# Fitting a minibinder to a DUF6950 family protein

The starting design is an 86-residue minibinder that rests its second helix and two strands against its target, a DUF6950 family protein from Enterobacterales.

Target sequence: MEIQVMNKRTRIQHLLAHAEEVLSKPYELGTNDCNIIVVRAIDILCDTEYTPIAYGQYSTVKDGLQIFKDNGYEDLEDLVSKHGVITEFPVIGDIMIDNLNASIVLNDVILAVNHTTKQFEVKRLSEYRDKVFYTIKG

Starting binder sequence: NNKLFIFILEAPTPDGTRRLKFARLEPKDDEEAKIMSKFLKKVAKVIGQKPKSGSTIKVTQEQAEEVFELMVDFNVELEDYRESKQ

The two are predicted to dock like this:
Amino acid sequence: MEIQVMNKRTRIQHLLAHAEEVLSKPYELGTNDCNIIVVRAIDILCDTEYTPIAYGQYSTVKDGLQIFKDNGYEDLEDLVSKHGVITEFPVIGDIMIDNLNASIVLNDVILAVNHTTKQFEVKRLSEYRDKVFYTIKG
Amino acid sequence: NNKLFIFILEAPTPDGTRRLKFARLEPKDDEEAKIMSKFLKKVAKVIGQKPKSGSTIKVTQEQAEEVFELMVDFNVELEDYRESKQ
Repeated sequence: MEIQVMNKRTRIQHLLAHAEEVLSKPYELGTNDCNIIVVRAIDILCDTEYTPIAYGQYSTVKDGLQIFKDNGYEDLEDLVSKHGVITEFPVIGDIMIDNLNASIVLNDVILAVNHTTKQFEVKRLSEYRDKVFYTIKG
Repeated sequence: NNKLFIFILEAPTPDGTRRLKFARLEPKDDEEAKIMSKFLKKVAKVIGQKPKSGSTIKVTQEQAEEVFELMVDFNVELEDYRESKQ
């Protein structure tokens, strides 16, 4: 069944369902990591098909980066920058880039990995104001 | 007075229940506080208790689905308000 992602409610519903799924699983390279959660968010917002290319196709950081390069992008941020523009005022659906990490902005929180516990968690957006944020143009 | 919360649905436990985890939010003005308070009152009715920061509450699958839909509605309302200020 084809999903209509044209209205705000449906977009928000899909993003929150994505966040719930991410939070239900441990961090795992290639299936539930910064790359996968971000490309799936872009697929939701832009009706692209990046997730099938990457999901389950790598288990190391180096191999994950290589998938971006094999598909014409230098890294995850390069892919994000092709679909969005930098913003000083992040909103739900935007992507935060913090060096090699990436997070999804929900409302006043971000979906981010806790590298100590190897789990994703919800953190307050106000604690990350100095990071780079992209508004995704879908 | 500005201590409002958001929900995170966790994976089902082996007994088929879901867990709701609450995190604190800070409204930027009185209207946001009203929107967040309205959301929390609706959630409290569904789960039968008042949310508390940092707590985890076991809920049924049905309650979790209702809370999820309330979260969607809350985010739509908050974004509509924030857009109206621009």

Along that helix, the binder's Phe68, Val72, Asn75 and Val76 cover a target surface formed by Arg9, Ile12, Gln13, Leu16, Ala17 and Ile92. Acidic binder residues alongside pair with target Lys8 and Arg9, while the strands reach target Glu20, Leu23, Ser24 and Val122.

All structures and effects here are computed predictions, plausible but untested by experiment. Each candidate makes swaps in the template, meaning the best binder so far, and is compared with it.

## The second helix and its neighbours

What happens with Ile8 to Lys, Leu25 to Asp, Val72 to Phe and Leu78 to Ile? Ile8 rests on target Leu23 and Val122, and Val72 on target Arg9 and Gln13, while the leucines make little contact. Predicted affinity is much lower, and no reliable binding arrangement emerges. A charge on a greasy patch or crowding by the new ring could be responsible.

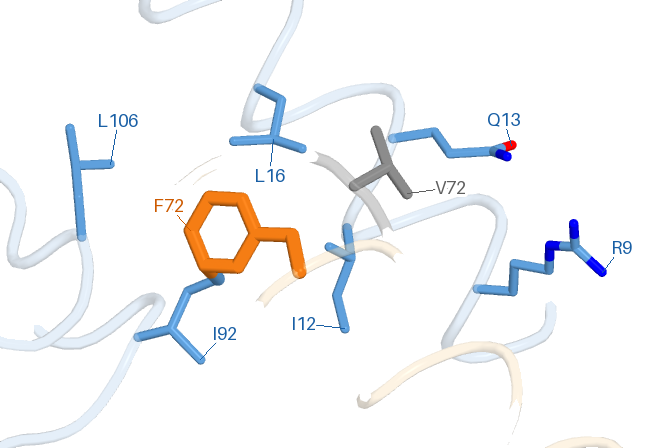
Val72 to Phe near target Arg9, Ile12 and Gln13, with the old side chain gray, the new one orange and target residues blue. Only one of the repeated predictions is pictured each time, with dashes for its possible hydrogen bonds; some don't hold up in repeat predictions, and the text doesn't count them.

How does the binder fare with Glu26 to Gln, Val76 to Glu, Glu79 to Lys and Arg82 to Gln? Val76 sits against target Arg9 and Ile12, Arg82 pairs with target Asp108, and both glutamates only graze the surface. The set is expected to hurt badly, and the binder's placement becomes uncertain. Burying a carboxylate beside target Ile12 is one plausible cause.

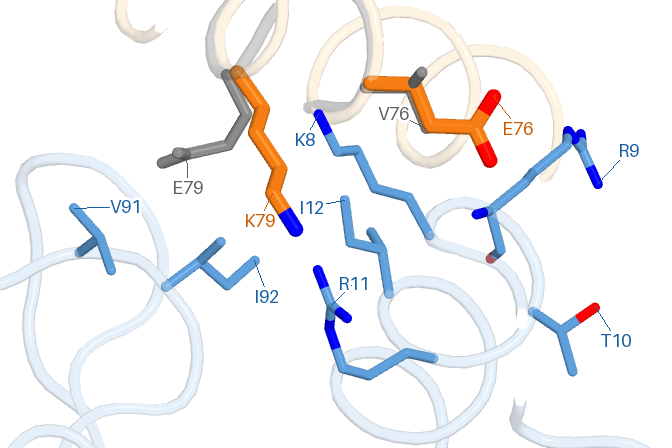
Glu79 to Lys and Val76 to Glu, laid onto the template's pose near target Lys8, Arg9 and Ile12.

What do Phe68 to Tyr and Val72 to Leu do? Phe68 lies across target Gln13, Leu16 and Ala17, with Val72 nearby on target Arg9 and Gln13. Predicted affinity falls sharply. Tyr68 hydrogen-bonds to the backbone of target Gln13 but leaves Ala17. Leu72 reaches target Ile12, which binder Val76 stops covering, and binder Asn75 loses target Ile92. The larger side chains may disturb how the helix sits.

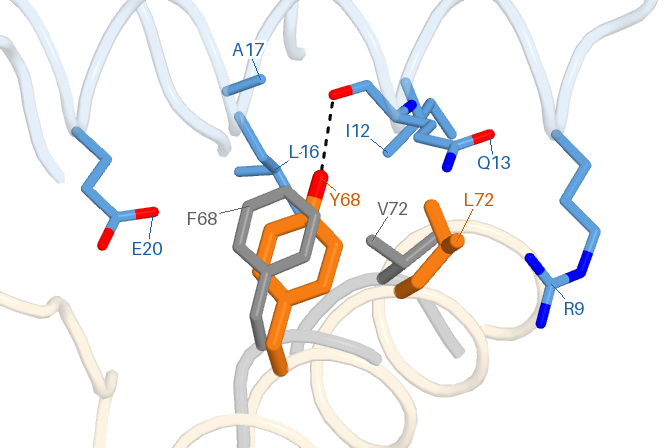
Val72 to Leu and Phe68 to Tyr beside target Ile12, Gln13, Leu16 and Ala17.

## Around the charged rim

Do Leu25 to Val and Asp80 to His make a difference? Leu25 has no lasting partner, whereas Asp80 forms a salt bridge with target Lys8. Predicted affinity is about the same. His80 gives up the bridge, and Val25 settles against target Asp108. The changes may offset each other, or the bridge may be worth little where water competes for both charges.

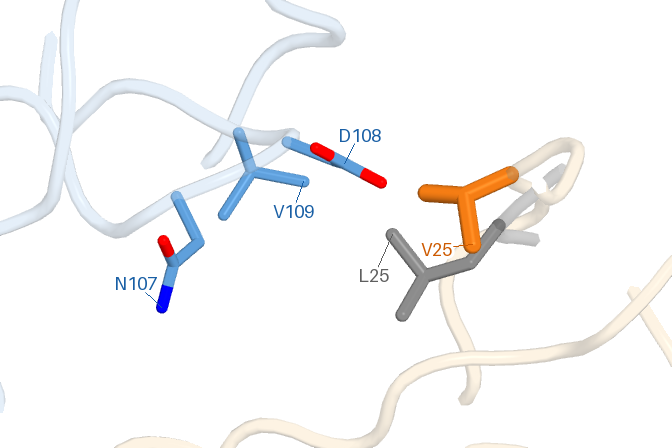
Leu25 to Val beside target Asn107, Asp108 and Val109.

What about Glu26 to Arg with Arg82 to His? Glu26 brushes target Asp108, and Arg82 forms a salt bridge with it. The pair is expected to neither help nor hurt. Arg26 sits near the similarly charged target Arg124, and His82 keeps no regular contact, suggesting that this bridge is dispensable.

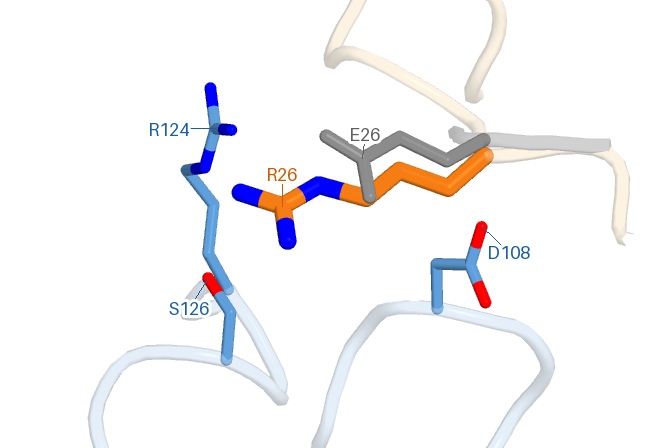
Glu26 to Arg near target Asp108, Arg124 and Ser126, with the old binder laid onto the new pose.

What follows from Arg18 to Ile, Glu69 to Tyr, Asn75 to Ser and Arg82 to Lys? Arg18, Glu69 and Arg82 pair with target Glu20, Arg9 and Asp108, respectively. Asn75 touches target Ile12 and Ile92 and hydrogen-bonds to Asn107. Predicted affinity hardly moves. The first two bridges disappear, but Lys82 preserves the third and Ser75 keeps the hydrogen bond. New packing by binder Met71 on target Leu16, and binder Phe74 on target Asn107, may compensate.

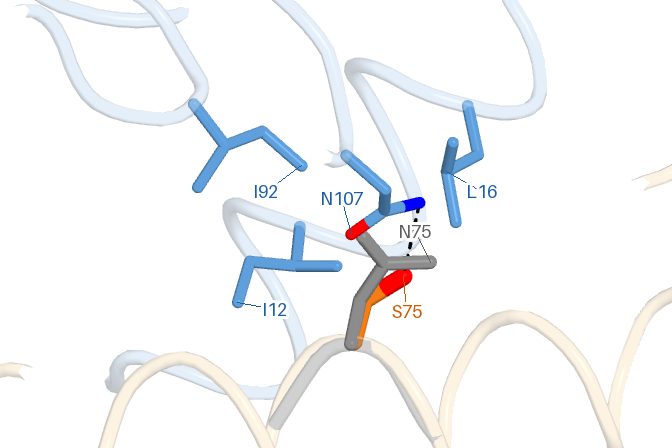
Asn75 to Ser among target Ile12, Leu16, Ile92 and Asn107.

How does Phe68 to Tyr do alongside Phe74 to Gln? Phe68 covers target Gln13, Leu16 and Ala17, while Phe74 just reaches target Asn107. These swaps are expected to hurt. Tyr68 keeps the packing and adds hydrogen bonds to the target backbone, but Gln74 has no stable partner and binder Asn75 again loses target Ile92. The hydroxyl may not repay the cost of shedding water, though neither tyrosine candidate tests it alone.

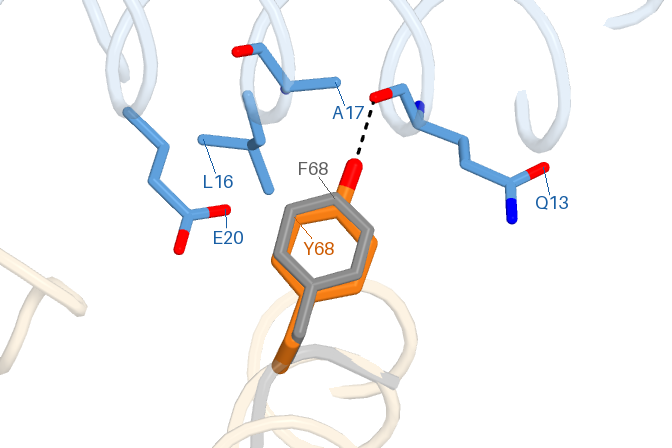
Phe68 to Tyr beside target Gln13, Leu16, Ala17 and Glu20.

Where do Glu69 to Arg and Glu79 to Phe lead? Glu69 pairs with target Arg9 and hydrogen-bonds to Gln13, and Glu79 skims target Lys8, Val91 and Ile92. Predicted affinity stays roughly level. Arg69 loses both polar links, while Phe79 lies against all three of its target neighbours, so the added packing may balance the loss.

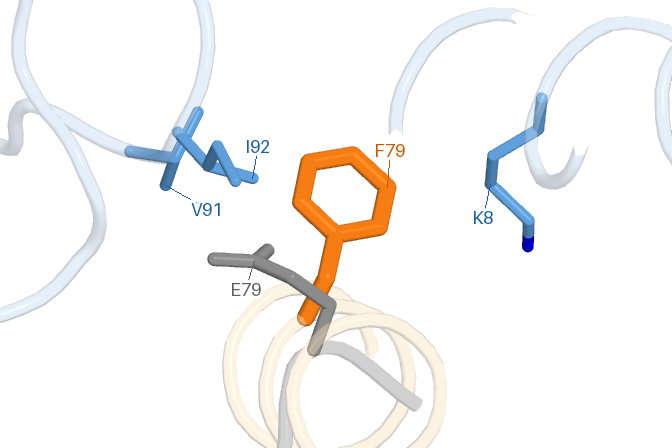
Glu79 to Phe beside target Lys8, Val91 and Ile92.

What is the effect of Met36 to His and Asp73 to Tyr? Met36, in the first helix, grazes target Asp108, and Asp73 pairs with target Arg9. Little change in binding is expected. Both new residues touch the target only lightly, and binder Met71 gains contact with target Leu16. Here is another salt bridge that appears replaceable.

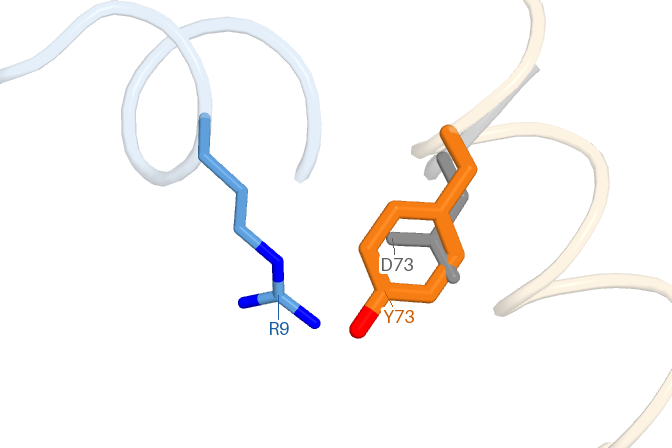
Asp73 to Tyr beside target Arg9.

What comes of Leu25 to Asp with Glu79 to Ser? Leu25 sits in a loop without a regular partner, and Glu79 lies loosely by target Lys8, Val91 and Ile92. Predicted affinity is higher, and this candidate becomes the template. Ser79 hydrogen-bonds to target Lys8, and binder Arg24 no longer holds its charge close to target Arg124. Either change could help, although Asp25 now approaches the negative target Asp108. Asp25 was also in the first candidate, which points to the other swaps there as the trouble.

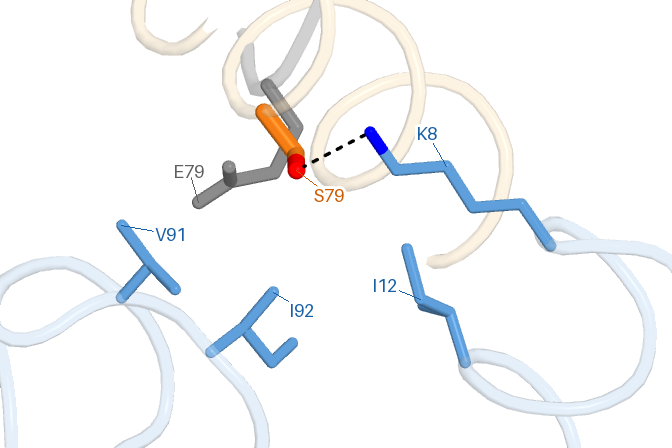
Glu79 to Ser near target Lys8, Ile12, Val91 and Ile92.

## The strands and the patch by target Ile92

How does this template respond to Phe5 to Tyr, Leu9 to Glu, Arg18 to Leu and Asp80 to Gly? Phe5 rests on target Asp108, and Leu9 brushes target Glu20 and Leu23. Arg18 and Asp80 pair with target Glu20 and Lys8. The result is lower predicted affinity. Both bridges go, and Tyr5 only grazes target Val109. The losses may add up, and glycine may also loosen the helix.

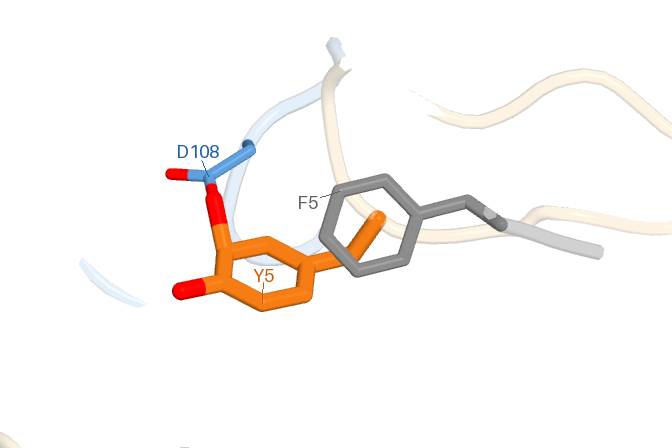
Phe5 to Tyr beside target Asp108.

Do Met36 to Ser and Asn75 to Ala matter? Met36 now has no consistent contact, while Asn75 touches target Leu16 and Ile92 and hydrogen-bonds to Asn107. Predicted affinity is essentially unchanged. Ser36 finds no partner, and Ala75 only skims the patch. Asparagine's hydrogen bond seems to earn little in these largely nonpolar surroundings.

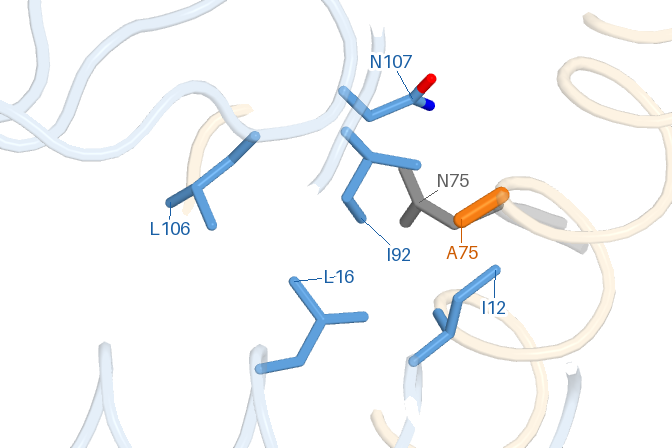
Asn75 to Ala among target Ile12, Leu16, Ile92 and Asn107.

What happens with Asn2 to Lys, Arg24 to Met, Met36 to Leu and Asn75 to Leu? Asn2 and Met36 lack regular partners, Arg24 makes a backbone hydrogen bond with target Arg124, and Asn75 meets target Leu16, Ile92 and Asn107. The combination is expected to help greatly, and all four swaps enter the template.

Leu75 nestles against target Ile12, Leu16, Ile92 and Asn107. Met24 loses the backbone bond to target Arg124, but Lys2 makes one. Binder Leu4, Arg18 and Lys21 also gain packing on target Val109, Glu20 and Val122, respectively. Leucine plausibly fills a greasy hollow for which serine and alanine are too small and asparagine too polar, but its share of the gain is not isolated.

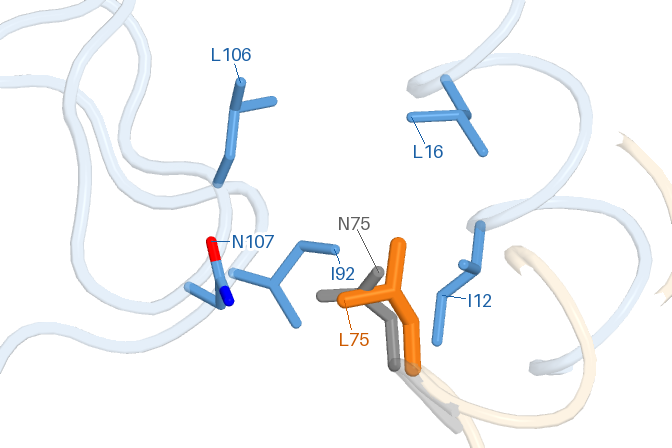
Asn75 to Leu among target Ile12, Leu16, Ile92 and Asn107.

## The ring by target Ala17 and the loop by target Arg124

What do Phe68 to Leu and Arg82 to Gln change? Phe68 spans target Gln13, Leu16 and Ala17, and Arg82 pairs with target Asp108. Predicted affinity is far lower. Leu68 holds only target Leu16, Gln82 loses the bridge, and several contacts made by binder Lys2, Arg18 and Lys21 lapse. Since losing Arg82 was tolerated in an earlier template, the missing ring is the likelier cause.

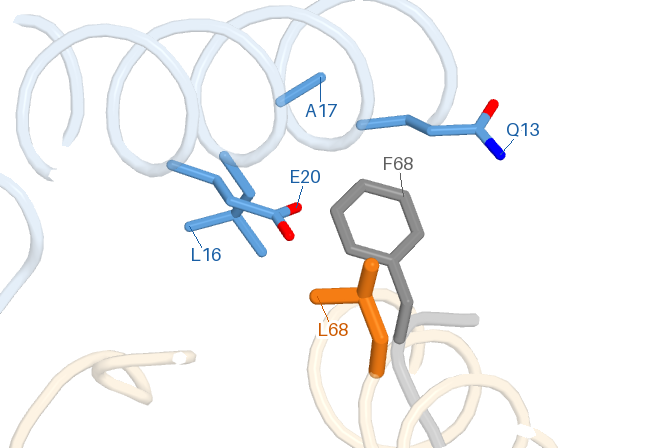
Phe68 to Leu beside target Gln13, Leu16, Ala17 and Glu20.

How about Asp25 to Glu with Glu66 to Gln? Asp25 now lies against target Asp108 and Arg124, with a backbone hydrogen bond to the first and a salt bridge to the second. Glu66 has no lasting contact. This pair is expected to hurt. Glu25 keeps only the bridge, and Gln66 remains unengaged, suggesting that the shorter aspartate lets the loop sit more snugly.

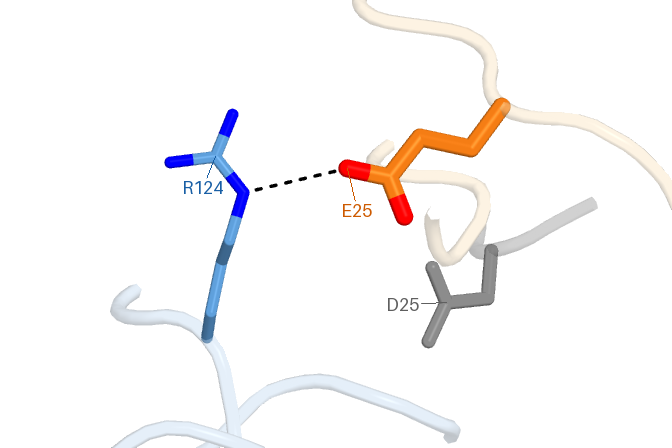
Asp25 to Glu beside target Arg124, with the old binder laid onto the new pose.

What results from Lys2 to Met, Arg18 to Gly, Asp25 to Glu and Leu75 to Ala? Lys2 has its backbone bond to target Arg124, Arg18 pairs with target Glu20, Asp25 meets target Asp108 and Arg124, and Leu75 fills the hollow. Predicted affinity drops. Met2 keeps the backbone bond, but Gly18 loses contact, Glu25 trades its salt bridge for a hydrogen bond to target Ser126, and Ala75 scarcely reaches the hollow's walls. Lost packing probably contributes, along with the broken bridges.

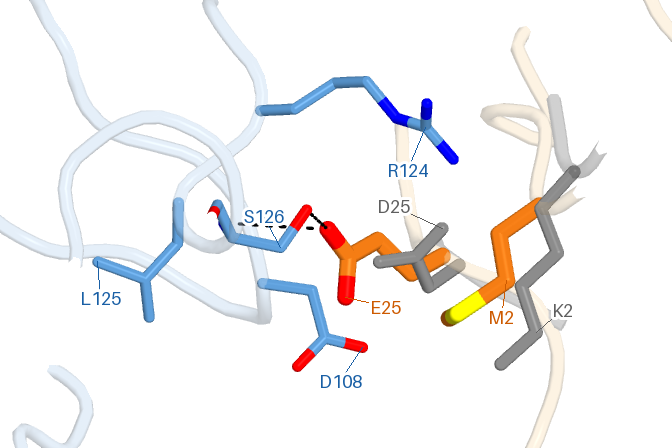
Asp25 to Glu and Lys2 to Met near target Asp108, Arg124 and Ser126.

How do Phe68 to Trp and Ser79 to Ala fare? Phe68 rests on target Gln13, Leu16 and Ala17, and Ser79 hydrogen-bonds to target Lys8. Predicted affinity is lower. Trp68 touches the same residues, but Ala79 loses the hydrogen bond and binder Asp25 no longer lies against target Arg124. The bulkier ring, the missing hydroxyl or both could be responsible.

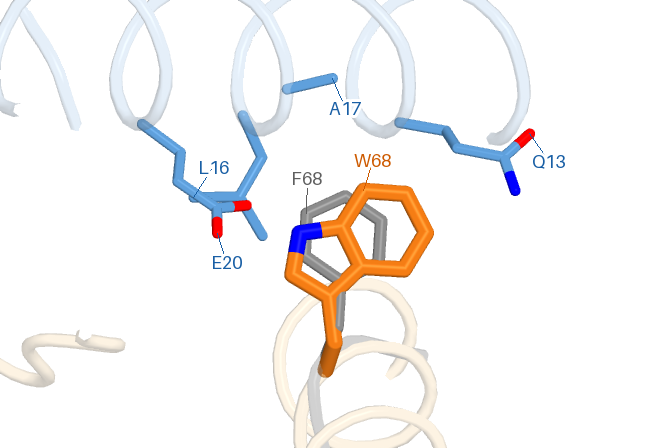
Phe68 to Trp beside target Gln13, Leu16, Ala17 and Glu20.

## The whole interface

The best design carries Leu25 to Asp and Glu79 to Ser, followed by Asn2 to Lys, Arg24 to Met, Met36 to Leu and Asn75 to Leu. Its predicted affinity is much higher than the starting design's, and its interface is modelled with confidence.

Final binder sequence: NKKLFIFILEAPTPDGTRRLKFAMDEPKDDEEAKILSKFLKKVAKVIGQKPKSGSTIKVTQEQAEEVFELMVDFLVELSDYRESKQ

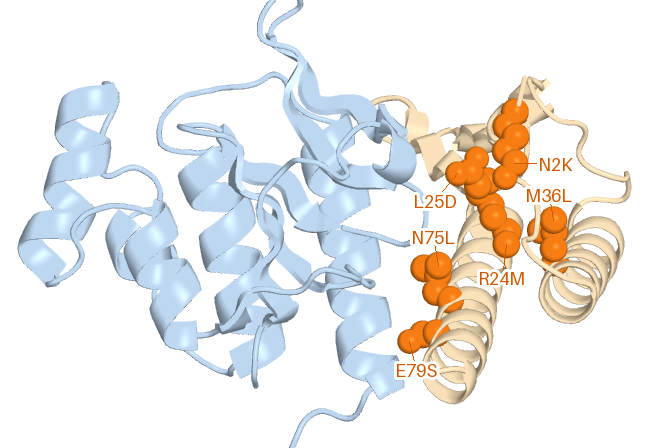
The final complex, with the target pale blue, the binder pale orange and side chains that differ from the start as orange spheres.

The predictions favor a closely fitted nonpolar stripe on the binder's second helix: Phe68 over target Gln13, Leu16 and Ala17, compact valines at 72 and 76 beside target Arg9, and Leu75 among target Ile12, Leu16 and Ile92. Around it, they favor a short acid at binder position 25 facing target Arg124, and a small hydrogen-bonding residue at 79 facing target Lys8. Salt bridges from binder positions 18, 69, 73, 80 and 82 complement the rim, though each was lost in some candidate at little predicted cost.

The changes to avoid appear to be replacing Phe68 with tyrosine, leucine or tryptophan, enlarging Val72, shrinking Leu75, lengthening Asp25, and placing charges at binder positions 8 or 76. Because every candidate combines swaps, these preferences for individual positions remain inferences.